User: The target is a bacterial macro domain-containing protein. Where on it does this 92-residue minibinder sit?

Target sequence: MISISYGNLLEARAEALVNAVNIVGVMGKGIALAFKERFPKNYRLYAAACKVREVRTGQMFVTVVRELGDPHWIVNFPTKQHWRAPSRMEWIVDGLHDLRRLLIEQMVASVAIPALGAGNGGLPWAAVREQIELALGDLEIDILLFAPME

Starting binder sequence: MRAIRRFNRYLYREFVRLFRRAQEQGNPALEQLIVRRYRQARAQLRQVLELAFEIDRDGGSRRGSRRFERRFASVIERANRQIRELERMLDQ

Computed backbone of the complex, before any changes:
């Protein structure tokens, strides 16, 4: 079940938190900066993976925060090729297919998802929301979808 | 598949609650036991999920469905027993 939420995704009670990232290894502003500050180990692993070009649009980069508790997973979802460049819907759609695979394979009970590509990425929120609902709406898990501010 | 996902959500929530209680008591041995029990229960539930996919590939036979139901019921009962036992330990 997908529910719309507002406010701070990092305070969500969910097994997995999704972080919108680029593939060059910078978490410099917005929610990504908050993730860097809150989960420094996730940032270090993400940045190292970017240096060796192992982070790509269409694929999740996943880290573990703790053995048991909220969150257990940080799911870094690439929405941009570079932090100054816009998002492309194809990267969101491809990424959502991989996110779906991950949620099923890892038996994830709940996930908090940001407005993938709709904030700094420039994609229309209604279109992004529609793609999220198409890809994940049939899953019988708790999905907290965080709408863009305003 | 819906029932398995619903029980998975319940299982996760209950074990997180028990783990937090053990942390609040400052009881690292009980913390480790709760993690081990959760991993065991999750592994058993994953096996039930795999069985459900296998039965679906084979056309959903009546015999396969009864085997699935027995295994799922067994996993549910075992998990609930573990939760009650852990809760009693935390209450002491």
């Amino acid at each position: 079940m997908i529910s719309i939420s507002y406010g701070n995704l990092l305070e969500a009670r969910a097994e997995a938190l999704v972080n919108a990232v680029n593939i060059v290894g910078v978490m410099g502003k917005g929610i990504a900066l908050a993730f860097k500050e809150r989960f420094p180990k996730n940032y270090r692993l993400y940045a190292a993976a970017c240096k060796v070009r192992e982070v790509r649009t269409g694929q999740m980069f996943v880290t573990v925060v703790r053995e048991l508790g909220d969150p257990h997973w940080i799911v870094n979802f690439p929405t941009k090729q570079h932090w100054r460049a816009p998002s492309r819907m194809e990267w969101i759609v491809d990424g959502l297919h991989d996110l779906r695979r991950l949620l099923i394979e890892q038996m994830v009970a709940s996930v908090a998802i940001p407005a993938l590509g709709a904030g700094n990425g420039g994609l229309p929120w209604a279109a992004v929301r529609e793609q999220i609902e198409l890809a994940l709406g049939d899953l019988e898990i708790d999905i907290l979808l965080f709408a863009p501010m305003e | 598949m819906r029932a398995i996902r619903r029980f998975n959500r319940y299982l996760y929530r209950e074990f997180v609650r028990l783990f937090r209680r053990a942390q609040e008591q400052g009881n690292p041995a009980l913390e480790q036991l709760i993690v081990r029990r959760y991993r065991q229960a999750r592994a058993q539930l994953r096996q039930v999920l795999e069985l459900a996919f296998e039965i679906d590939r084979d056309g959903g036979s009546r015999r396969g469905s009864r085997r699935f139901e027995r295994r799922f019921a067994s996993v549910i009962e075992r998990a609930n027993r573990q939760i009650r036992e852990l809760e009693r330990m935390l209450d002491q």

Expert: Two binder helices lie across a site made mostly of loops. There the target offers two hydrophobic side chains, L68 and M107, among acidic residues including E15, D70, E140 and D142. All structures and binding outcomes here are computer predictions, not measurements.

User: Compared with the starting design, does the N8Y variant have improved binding?

Expert: No, predicted binding declines. Binder N8, in the first helix, rests against target M107 and hydrogen-bonds to its backbone. Tyrosine spreads over target M107, V108 and A109 and bonds to E15, but gives up the backbone bond, which may be worth more than the added surface.

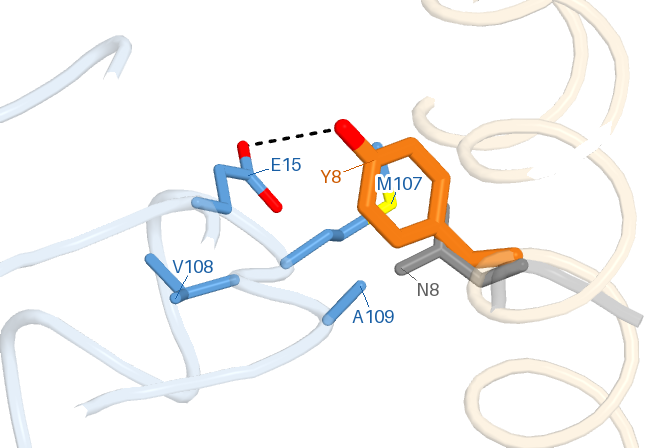
N8Y beside target E15, M107, V108 and A109, with the old side chain gray, the new one orange and target residues blue. Dashes in these pictures mark polar contacts in a single prediction; some don't hold up in repeat predictions, and the text doesn't count them.

User: A colleague asks whether R5K with L49A binds more poorly or more strongly. What is your opinion?

Expert: Far more poorly, by prediction. Originally, binder R5 in the first helix lies against target E140, and binder L49 in the second meets target M107. The variant cannot be placed reliably on the target, so its contacts are unknown, and neither change can be blamed alone.

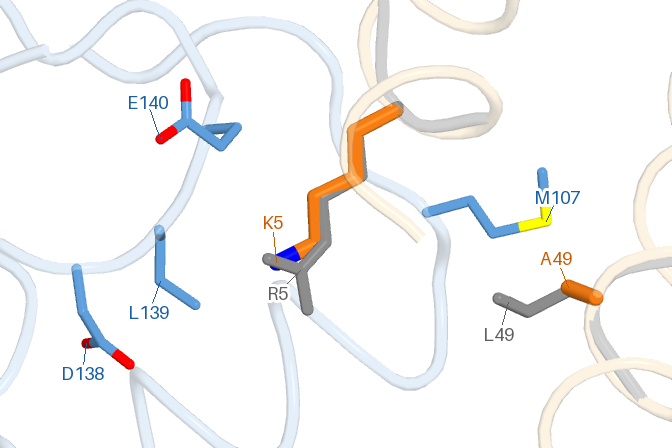
R5K and L49A laid onto the earlier design's pose, with target M107, D138, L139 and E140.

User: What happens to binding when the binder carries V16A?

Expert: It is predicted to deteriorate sharply. Binder V16, in the first helix, fits against target L68 and G69, while alanine hardly reaches them. Binder Y12 picks up contact with target L68, but the loop seems to need valine's extra bulk beside it.

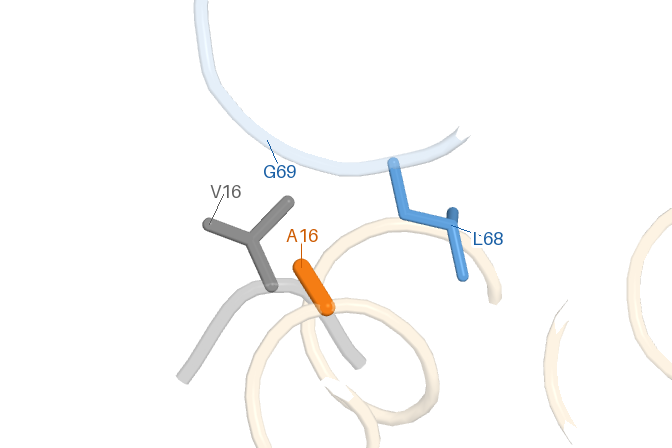
V16A with target L68 and G69.

User: Tighter or looser binding after F19K?

Expert: Neither, really, in the prediction. Binder F19, in the first helix, leans on target L68. Lysine keeps that contact, presumably through its carbon chain, and adds a hydrogen bond to the same residue's backbone for no clear benefit. The starting design remains the current lead.

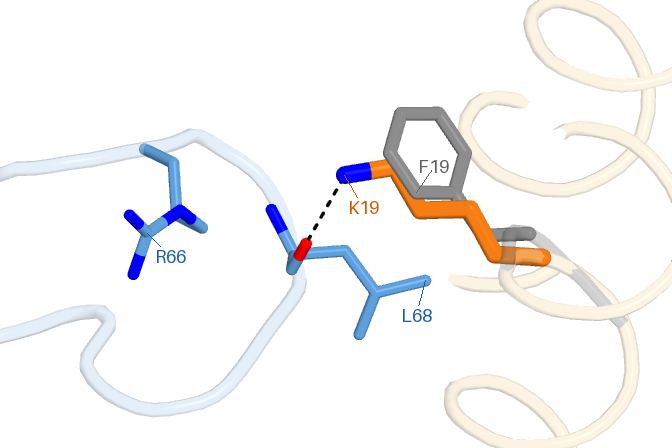
F19K with target R66 and L68.

User: Does Y38H improve on the current lead?

Expert: Yes, predicted binding improves, and Y38H is carried forward. Both rings sit against target L68 from the second helix. Elsewhere, binder R46 gains packing against target E105, while binder R42 loses its hydrogen bond to the target's Q106 backbone. These small shifts do not clearly explain the gain.

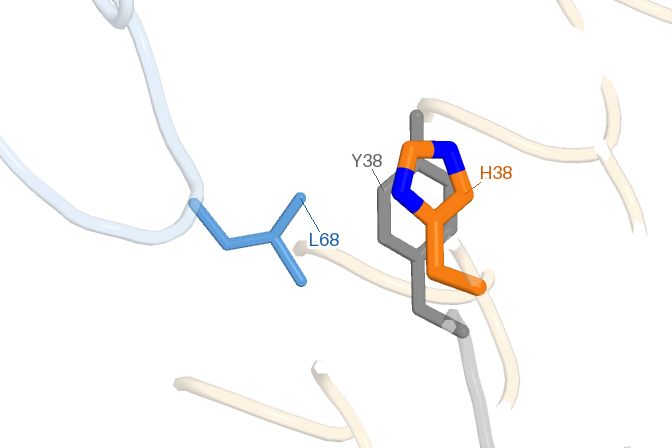
Y38H with target L68.

User: Would you expect the I34Q variant to bind more poorly or more strongly?

Expert: The prediction is much poorer binding. In the second helix, both isoleucine and glutamine only graze target L68. Yet packing is lost between binder V16 and target L68, binder R42 and target M107, and binder R46 and target E105. Perhaps the hydrophobic isoleucine helps hold the binder's helices in position.

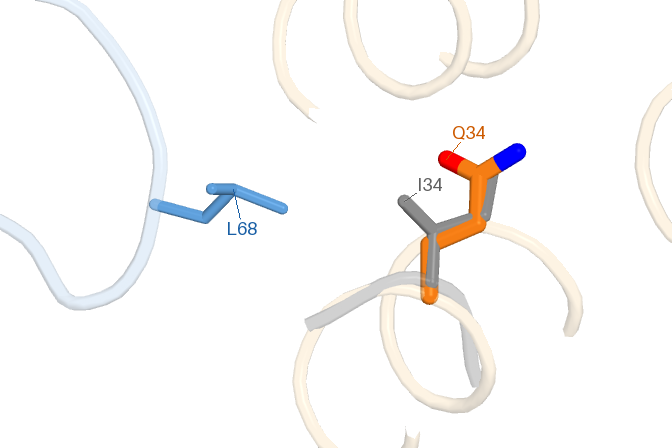
I34Q with target L68, the old binder laid onto the new pose.

User: What happens when the binder carries N8L and Y12H?

Expert: Computed binding falls steeply. Leucine at binder position 8 still touches target M107, but its side chain cannot bond to the backbone. Binder Y12, a helical turn away, lies against target E15, L68 and D70 and hydrogen-bonds to D70 and the G69 backbone. The shorter histidine keeps only the E15 packing and the D70 bond. Either change could account for the drop.

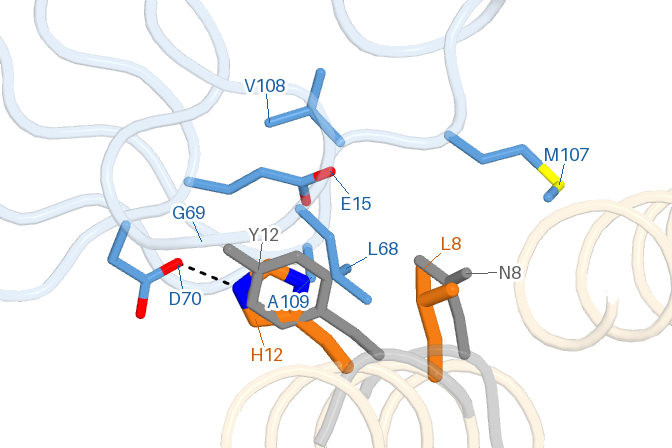
N8L and Y12H with target E15, L68, G69, D70 and M107.

User: Tighter or looser after Y12K with R46Y?

Expert: Much looser, as modelled. Lysine replaces the whole network of binder Y12 with a salt bridge to target D70. In the second helix, R46Y trades contacts with target E105 for packing and hydrogen bonds with Q106, while still touching M107. Salt bridges from binder R9 to target D142 and binder R42 to target E15 also disappear. The effects of the two changes cannot be separated.

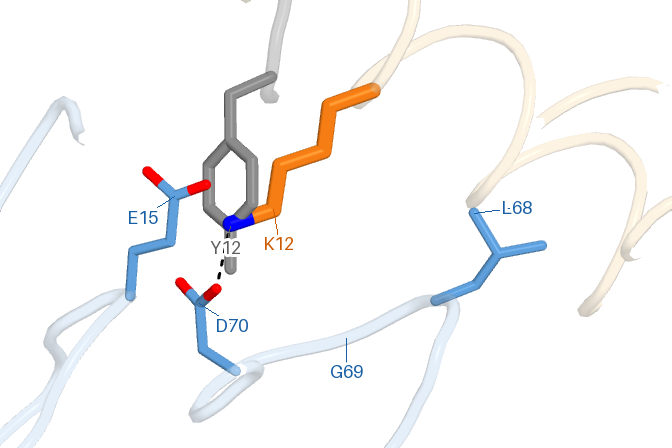
Y12K with target E15, L68, G69 and D70.

User: Against the current lead, does N8Q with R42K improve binding?

Expert: No, binding is expected to decline. Binder Q8 keeps asparagine's contacts with target M107 and adds a bond to the V108 backbone. In the second helix, binder K42 keeps arginine's salt bridge to target E15 and its M107 packing, but shifts its backbone bond from M107 to Q106. Binder R9 loses its salt bridge to target D142, which may contribute.

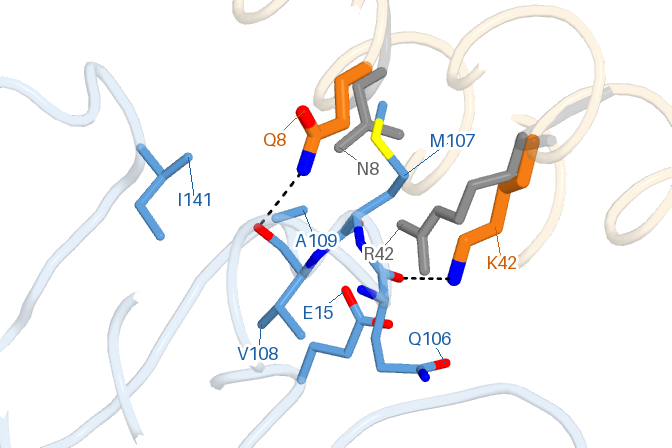
N8Q and R42K with target E15, Q106, M107 and V108.

User: My colleague wonders about R9E with L45S. Does that variant bind more poorly or more strongly?

Expert: Far more poorly, according to the prediction. In the current lead, binder R9 in the first helix pairs with target D142, and binder L45 in the second touches target M107. No dependable arrangement emerges for the variant. Charge repulsion from glutamate and lost hydrophobic cover from serine are both plausible causes.

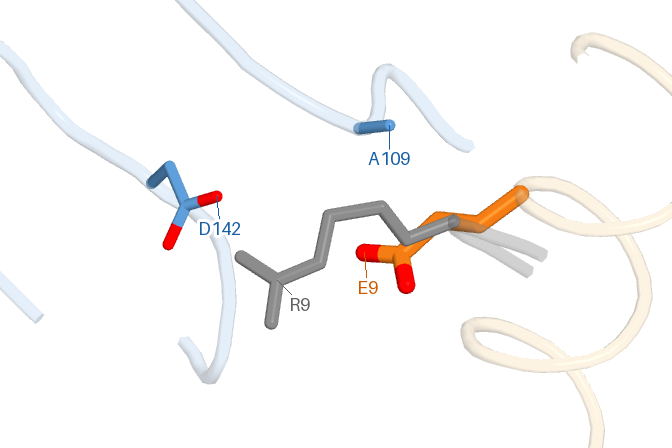
R9E with target A109 and D142.

User: What happens to binding with R5Q?

Expert: It is predicted to improve, so R5Q joins Y38H in the current lead. Where binder R5 simply rests against target E140, glutamine also hydrogen-bonds to that residue's backbone and touches I141. New packing appears between binder M1 and target I104, binder R6 and target E140, and binder R9 and target A109, though binder R46 loses its packing against target E105. The shorter amide may let this end of the helix settle closer.

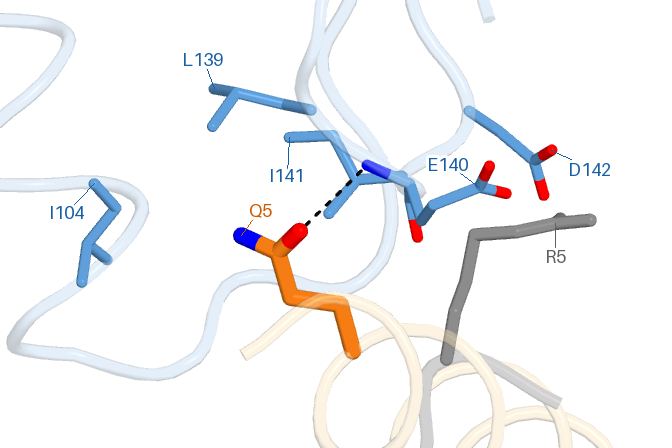
R5Q with target I104, E140 and I141.

User: Tighter or looser after R20L with R42K?

Expert: Tighter, by prediction, and both changes are carried forward. Binder R20, in the first helix, forms a salt bridge with target D70 but sits near the positive target R13. Leucine removes both the attraction and the repulsion, and only brushes R13. Binder K42 keeps arginine's M107 packing and bonds to the target's Q106 and M107 backbones, adding a salt bridge to target E15 that arginine lacks in this background. Since R42K also appears in a losing variant with N8Q, lysine cannot take the credit alone.

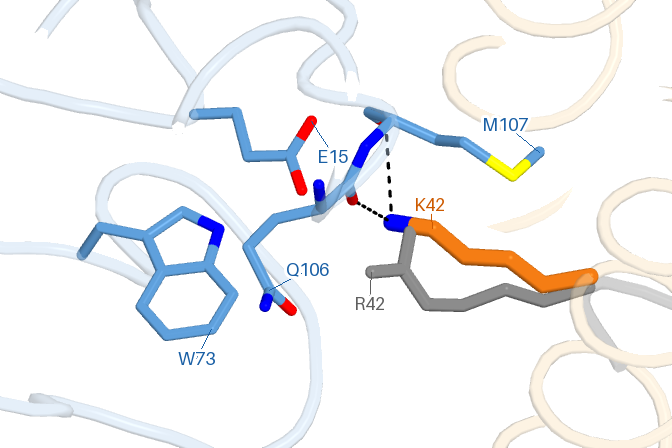
R42K with target E15, W73, Q106 and M107.

User: Does R17A improve binding over the current lead?

Expert: No, predicted binding is on a par, and the change is not kept. Neither arginine nor alanine at this first-helix position makes a lasting contact with the target, which probably explains the tie.

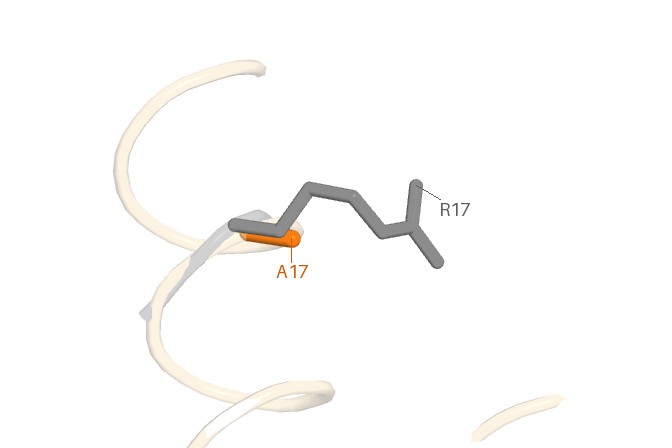
R17A, with no target residue close enough to be drawn.

User: In your opinion, does the I4V variant bind more poorly or more strongly?

Expert: Modelled binding is comparable, so the current lead stands. Binder I4, early in the first helix, has no consistent target partner, and neither does the slightly smaller valine.

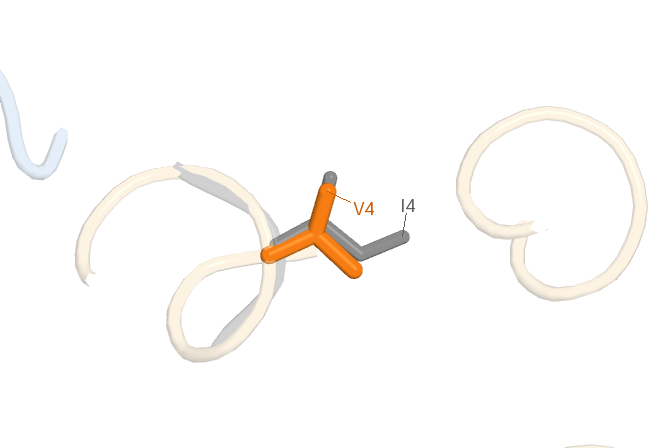
I4V, with no target residue near enough to show.

User: What happens when the binder carries Y12R?

Expert: Binding is expected to deteriorate. Arginine forms salt bridges with target E15 and D70, and keeps tyrosine's G69 backbone bond and packing against E15 and A109. It no longer lies against target L68 or D70, however. This suggests the ring's fit matters more than matching the nearby negative charges.

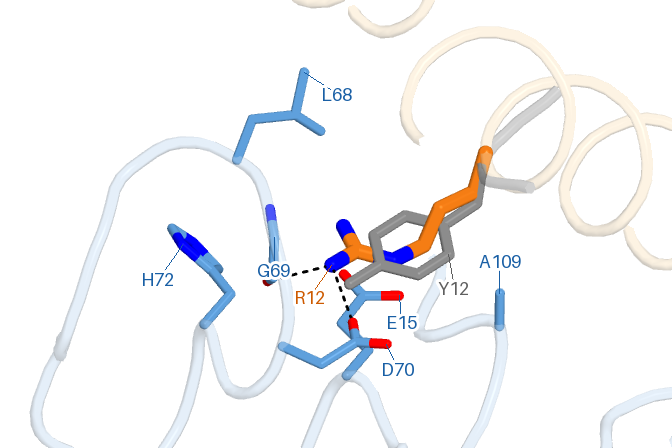
Y12R with target E15, L68, G69, D70 and A109.

User: Which design comes out best overall?

Expert: The one carrying R5Q, R20L, Y38H and R42K. Its predicted binding is far better than the starting design's, and its interface is modelled with confidence.

Final binder sequence: MRAIQRFNRYLYREFVRLFLRAQEQGNPALEQLIVRRHRQAKAQLRQVLELAFEIDRDGGSRRGSRRFERRFASVIERANRQIRELERMLDQ

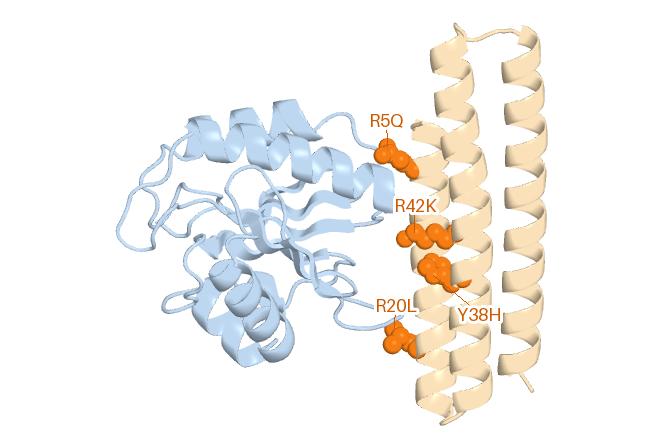
The whole final complex, with the target pale blue, the binder pale orange and side chains that differ from the start as orange spheres.

User: What does this target want from a binder?

Expert: The predictions favor covering both hydrophobic side chains. Target L68 is met by binder Y12, V16, F19, V35 and H38. Position 16 does much better with valine than alanine, 38 prefers histidine to tyrosine, and 19 tolerates lysine. Target M107 is surrounded by binder N8, K42, L45, R46 and L49, although of these only position 8 is changed on its own.

They also favor well-sized side chains that hydrogen-bond to the target's loop backbone: binder Q5 to E140, binder N8 to M107 and binder Y12 to G69. Every variant replacing N8 or Y12 fares worse. Positive residues accompany the target's acids, with binder R6 and R9 at target E140, R9 also at D142, and binder K42 at target E15. A neutral residue near target R13 may help, though that evidence comes from a paired change.

The predictions argue against shrinking binder V16, trading the Y12 ring for a charge, or putting polar glutamine at position 34, even though it scarcely touches the target. More tentatively, they discourage an acid at binder position 9 and small side chains at 45 and 49.